# A minibinder on the surface of a TerB family protein

The surface covered by this binder combined a partly hydrophobic helix face, the loops on either side of it, and the edge of another helix. It belongs to a TerB family tellurite resistance protein from Bacteroidales.

Target sequence: MKVNFDKTFKDCFGNEVVNDKTGKATNIAESLCMVIFNLNSMGGVPLPPDKKYALHKICQKIACSPGEVELTTEEGTLLKEIAAEAYSCGAYGQVADIIENNV

The starting design, a helical minibinder of 89 residues: STKNMVFAFGAEAHAIIDDLHRELEKMKKAGAGREAKAKVVEKYEKKLLKLFMKVYKALKKEGDSEMIMHLEIGHKQASKEAEYHLEEA

Modelled complex:
């Protein structure tokens, strides 16, 4: 599946989430890469090496690809699991909608 | 950079949790009681909190709310790992 994370987070009123000091909008692809890069566990349980490597490859794809990235169903599921743990309800929902291609 | 501060926190927090895990494994093999293990976890959680506060103050001085969010995510992750290791010990 092709998924585009090069979008900005919106708040519950539809306004861009911005950095207070710079005014820069919070990019979803950049935020996901930050979450993944130092991820060592899920729910406190240490990640096995195979999952760590799979996450590394996903992070590389997102960071190095302008616009759309190609994900397997398994990769999309893993990203939603990570997003569910890392993000609040609204941010998770936006990430999940992008992965599911919900319009 | 503020991103580098968050990445460094992640690496240092991981080292703290690894040290905790090794100490708890030794205590498990020695037959240590639950209260002794919980006190060791508290010691390492204090180390983790000191590290968190150092980085948090630096990020707050820079006004970088996005990196503060990522720092909080990393601190929460490490705290959950500490509790997991306590339960497994």
């Amino acid at each position: 599946m092709k998924v585009n994370f090069d979008k900005t987070f919106k708040d519950c009123f539809g306004n861009e989430v911005v950095n207070d000091k710079t005014g820069k909008a919070t990019n979803i692809a950049e935020s996901l890469c930050m979450v993944i890069f130092n991820l060592n566990s899920m729910g406190g349980v240490p990640l096995p090496p195979d999952k760590k490597y799979a996450l590394h490859k996903i992070c590389q794809k997102i960071a190095c690809s302008p616009g759309e990235v190609e994900l397997t169903t398994e990769e999309g599921t893993l990203l939603k699991e990570i997003a569910a743990e890392a993000y609040s309800c609204g941010a998770y929902g936006q990430v999940a909608d992008i992965i599911e291609n919900n319009v | 950079s503020t991103k580098n501060m968050v990445f460094a926190f992640g690496a240092e927090a991981h080292a703290i949790i690894d040290d905790l895990h090794r100490e708890l494994e030794k205590m498990k093999k020695a037959g240590a009681g639950r209260e002794a293990k919980a006190k060791v976890v508290e010691k390492y959680e204090k180390k983790l909190l000191k590290l968190f506060m150092k980085v948090y103050k630096a990020l707050k001085k820079e006004g970088d709310s996005e990196m503060i969010m990522h720092l909080e995510i990393g601190h929460k992750q490490a705290s959950k790992e500490a509790e997991y290791h306590l339960e497994e010990a």

All structures and outcomes here are computed predictions, unverified by measurement.

At the start, the binder's K3, V6 and F7 on helix 1, with M67 and H70 on helix 3, gathered around target M34. Helix 3 continued along the target loop from L39 to P46. Each round made one swap in the parent, the best design so far, and a swap was carried forward only if it improved the prediction.

## Helix 3 and the loop leading into it

In round 1, the predicted outcome of Q77S for engagement of the target was a large loss. Q77, on helix 3, had rested against target L39 and N40 and hydrogen bonded to the backbone of N40 and S41. Serine may have been too small to fill that space, but the variant could not be placed reliably, so its contacts were unknown.

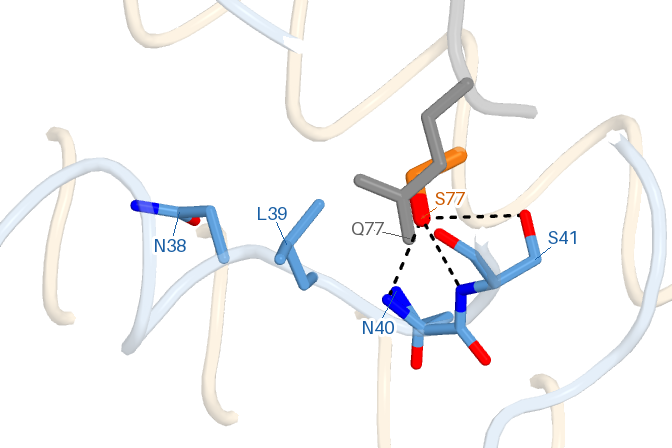
Q77S beside target N38, L39, N40 and S41, with the old side chain gray, the new one orange and target residues blue. Each close-up shows one of several predicted models, with close polar atoms joined by dashes; the description keeps to bonds found in a majority of the models.

For the D64T variant in round 2, computed affinity declined steeply. D64, in the loop before helix 3, had only grazed target N19, and with threonine no dependable binding position emerged. So faint a contact did not explain the loss, though aspartate often stabilizes the start of a helix and may have done so here.

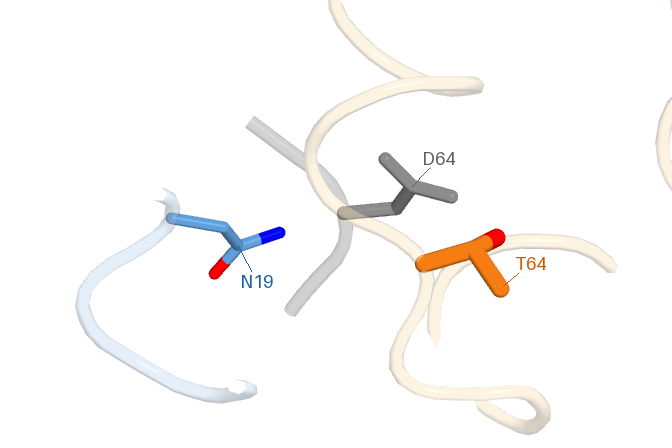
D64T beside target N19.

Modelled affinity following I73M in round 3 fell far below the parent's. I73, on helix 3, had sat against the small side chain of target A86, whereas the variant's placement was uncertain. Methionine is also hydrophobic, but its longer, more flexible chain may have suited that spot poorly.

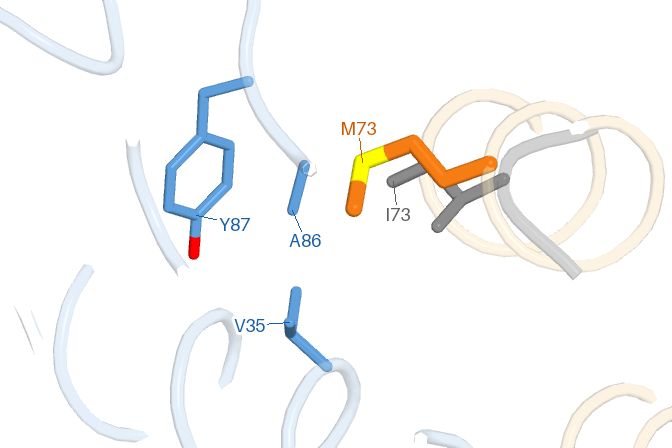
I73M with target V35, A86 and Y87.

## Helix 1 and the target's helix face

The predicted effect of A11Q in round 4 was stronger binding, and this variant became the parent. Neither residue at this helix 1 position kept a consistent hold on the target, and binder F7 lost its contact with target M34. The contacts left the gain unexplained.

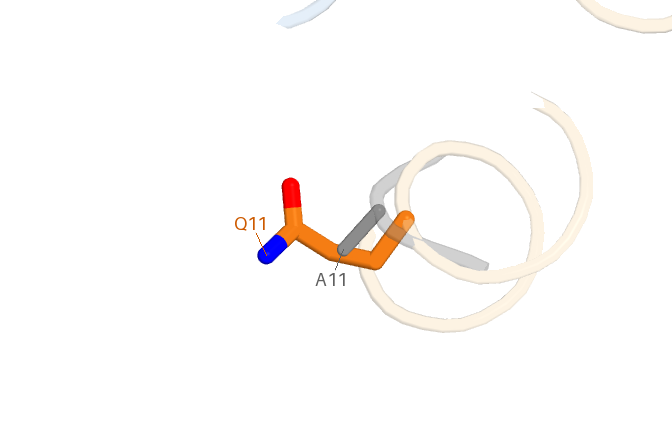
A11Q, with no target residue near enough to be drawn.

The F7L variant of round 5 was predicted to lose affinity and was dropped. In the parent, F7 lay against target F37, while leucine reached both F37 and M34. Touching more residues did not help, perhaps because the pairing of aromatic rings was worth more.

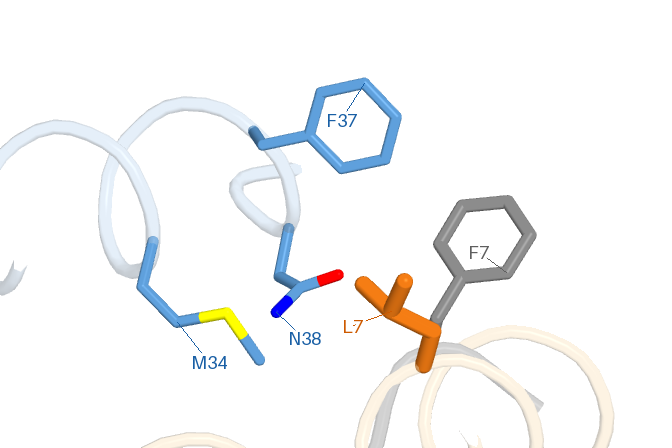
F7L with target M34, F37 and N38.

## Along the target's loops

In round 6, Y84S was expected to leave the binder far less able to bind. Y84, near the end of helix 3, had covered target G44, V45 and P46, and the serine variant had no trustworthy placement. Aromatic rings stack well on proline and on the exposed backbone at glycine, so the missing ring was the probable cause.

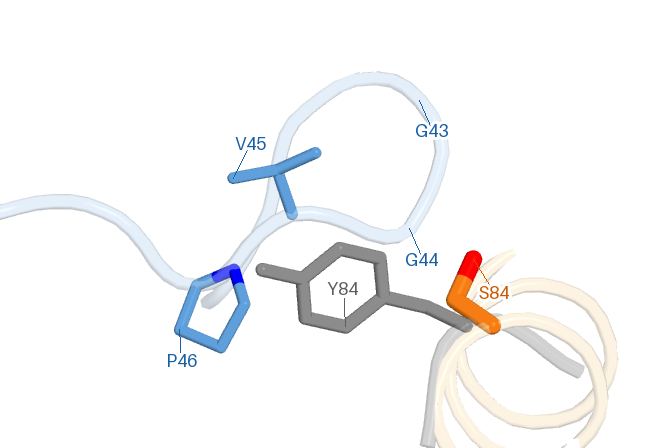
Y84S, laid onto the earlier design's pose, with target G43, G44, V45 and P46.

The computed outcome of G63W in round 7 was essentially no change, so the parent stayed. The loop glycine had brushed target N19 and K21. Tryptophan leaned on K21 and made a backbone hydrogen bond to N19, and binder S65 also bonded to N19, while binder K80 left target G43. The added contacts brought no clear net benefit.

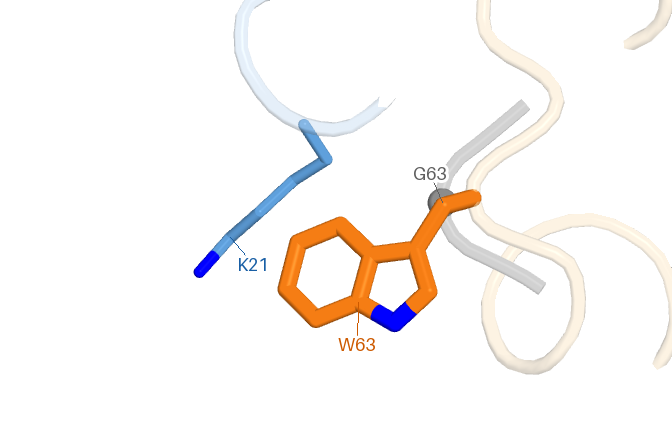
G63W beside target K21.

For Q77V in round 8, predicted affinity declined sharply. The parent's glutamine hydrogen bonded to the backbone of target N38, N40 and S41, whereas valine simply rested on L39 and S41. The binder shifted, its E66 left target T26, and its K80 lost a salt bridge to target E85. A branched, nonpolar side chain seemed a poor partner for this polar stretch of backbone.

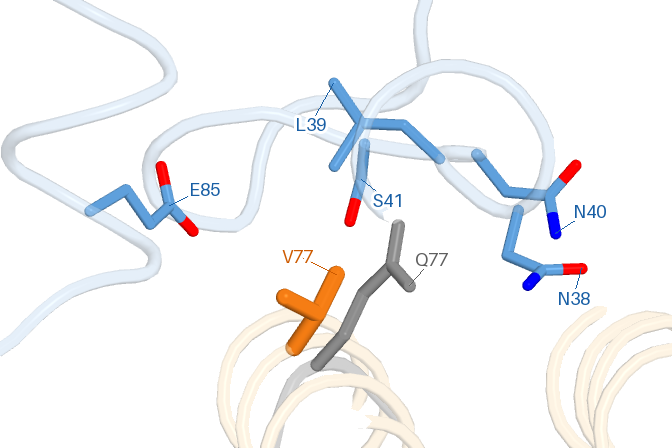
Q77V with target N38 through S41 and E85.

Expected affinity following S65E in round 9 stayed near the parent's, and the swap was not kept. At the start of helix 3, serine and glutamate alike only skimmed target N19. Binder G63 gained a backbone hydrogen bond to N19, to little apparent effect.

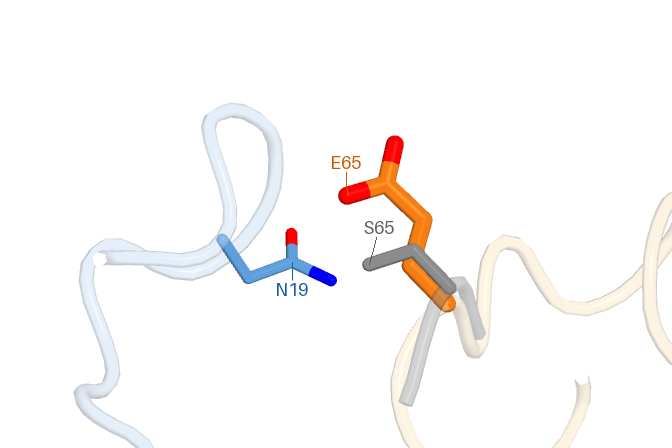
S65E beside target N19.

## Opposite target F37 and N38

The predicted effect of G10N in round 10 was tighter binding, and it joined A11Q in the parent. Glycine had made no lasting contact from helix 1, but asparagine reached target N38. Filling that gap with a polar side chain plausibly outweighed the lost contact between binder K80 and target G43.

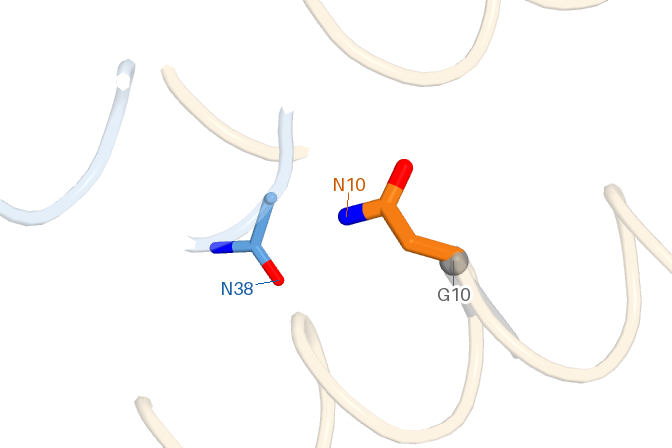
G10N beside target N38.

The F7W variant of round 11 was predicted to keep roughly the parent's affinity, and F7 remained. Tryptophan met target F37 as phenylalanine had, and binder K80 returned to target G43. Taken with the leucine result, this suggested that an aromatic ring mattered here more than its exact size.

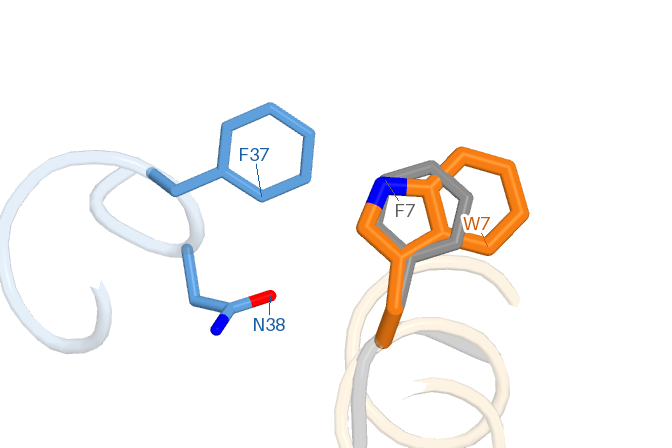
F7W with target F37 and N38.

## The start of helix 3

In round 12, E66S was expected to leave the binder about as able to bind, and it was set aside. Glutamate had lain against target T26, which serine scarcely reached. Meanwhile binder H70 gained a hydrogen bond to target S31, and binder K80 touched target G43. Either these compensated or the glutamate had contributed little.

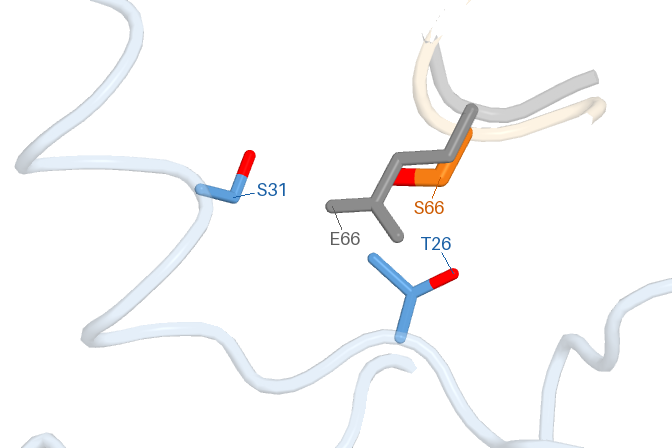
E66S with target T26 and S31.

The modelled outcome of E66D in round 13 was an improvement, and it entered the parent. Where glutamate had only rested on target T26, aspartate nestled against both N19 and T26 and hydrogen bonded to them. Nearby, the backbones of binder G63 and target K21 paired up, and binder S65 formed hydrogen bonds to target N19. A carboxylate held one carbon closer to the helix appeared to organize this whole polar corner, as neither glutamate nor serine had.

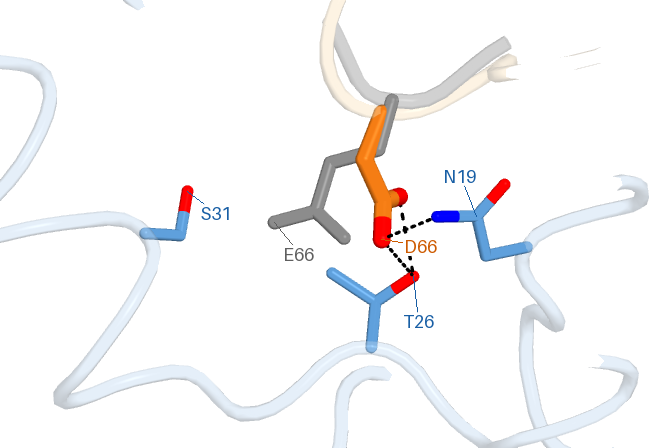
E66D with target N19, T26 and S31.

## The middle of the interface

For I73W in round 14, computed affinity dropped a long way. Beyond isoleucine's contact with target A86, tryptophan pressed on V35, L39 and E85 and hydrogen bonded to the V35 backbone. However, binder V6 came off target M34, binder N10 lost a hydrogen bond to target N38, and binder S65 lost its backbone bond to target N19. The bulky ring may have acted as a wedge, loosening contacts elsewhere.

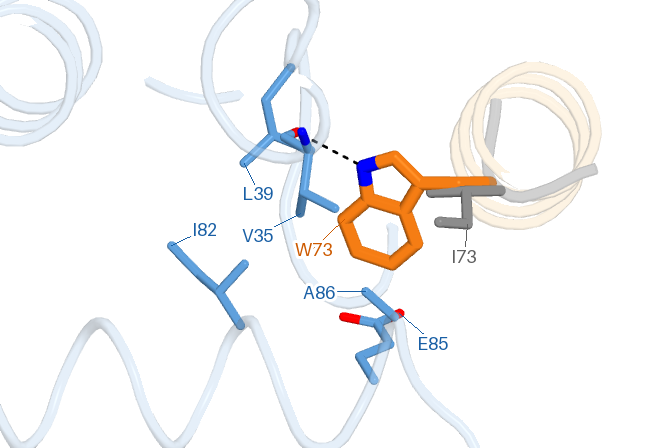
I73W with target V35, L39, I82, E85 and A86.

Predicted affinity following Q77N in round 15 was roughly maintained, and the parent kept Q77. Asparagine gave up glutamine's bonds to the target backbone and only lightly met L39, S41 and E85. Binder N10 and E81 lost hydrogen bonds to target N38 and S41 respectively, though E81 gained contact with target P46. The contacts did not explain this tolerance. An amide may suit the site, but glutamine's particular bonds seemed dispensable in this parent.

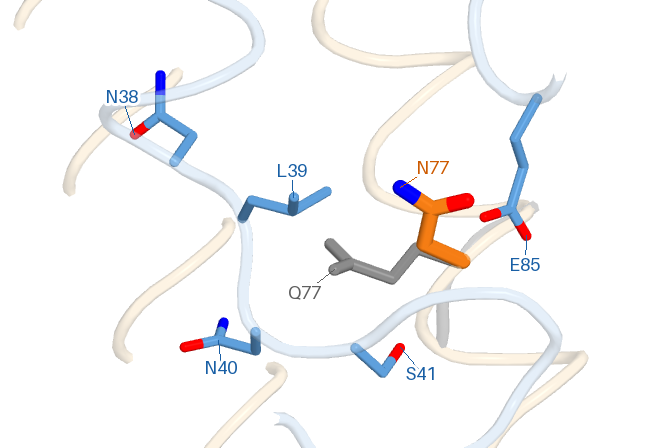
Q77N with target N38 through S41 and E85.

The predicted effect of I73L in round 16 was neither stronger nor weaker binding, so I73 stayed. Leucine kept the contact with target A86 and added V35, while binder V6 parted from target M34. Set beside methionine and tryptophan, it pointed to a preference for a compact, branched hydrophobic residue.

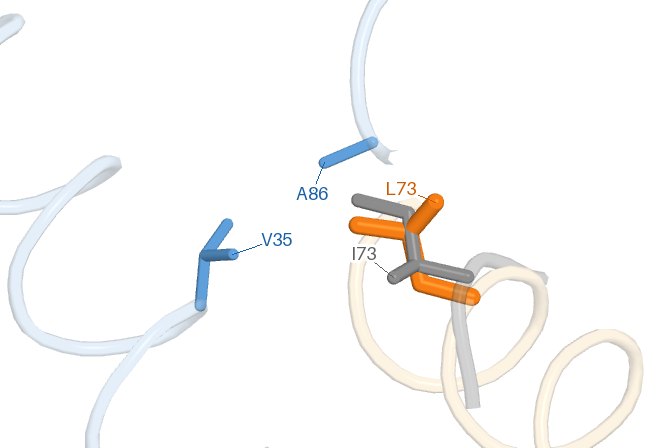
I73L with target V35 and A86.

The N10D variant of round 17 was predicted to lose affinity and was not adopted. Both side chains touched target N38 and hydrogen bonded to it, so the contacts did not distinguish them. One possible cost was partly shielding a charged group from water.

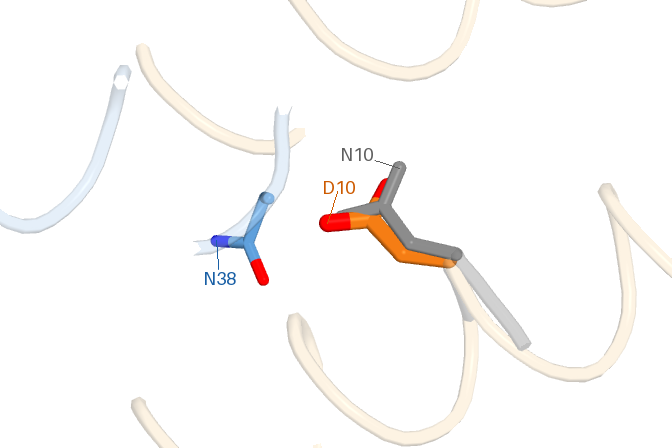
N10D beside target N38.

## The whole interface

The best design carried G10N, A11Q and E66D, and was predicted to bind far better than the start.

Final sequence: STKNMVFAFNQEAHAIIDDLHRELEKMKKAGAGREAKAKVVEKYEKKLLKLFMKVYKALKKEGDSDMIMHLEIGHKQASKEAEYHLEEA

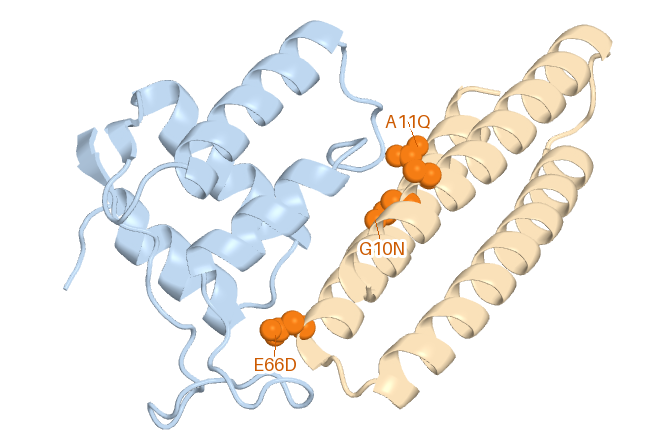
The final complex, with the target pale blue, the binder pale orange and the side chains changed from the start as orange spheres.

On the target's helix face, the predictions favored an aromatic residue at binder position 7 against F37, and neutral asparagine at binder position 10 against N38. Binder K3, V6, M67 and H70 surrounded target M34, though none was varied. Glutamine was preferred to alanine at position 11, for no visible reason.

Opposite target N19, K21 and T26, they favored aspartate at binder positions 64 and 66, within a hydrogen bond network that included G63 and S65. Farther along helix 3, they favored isoleucine or leucine at 73, an amide at 77, and the tyrosine ring at 84 over target G44 to P46. Binder K80 and E81, also unvaried, added polar links to target E85 and S41.

The swaps to avoid, by these predictions, were above all threonine at 64, methionine or tryptophan at 73, serine or valine at 77 and serine at 84, and less severely leucine at 7 and aspartate at 10.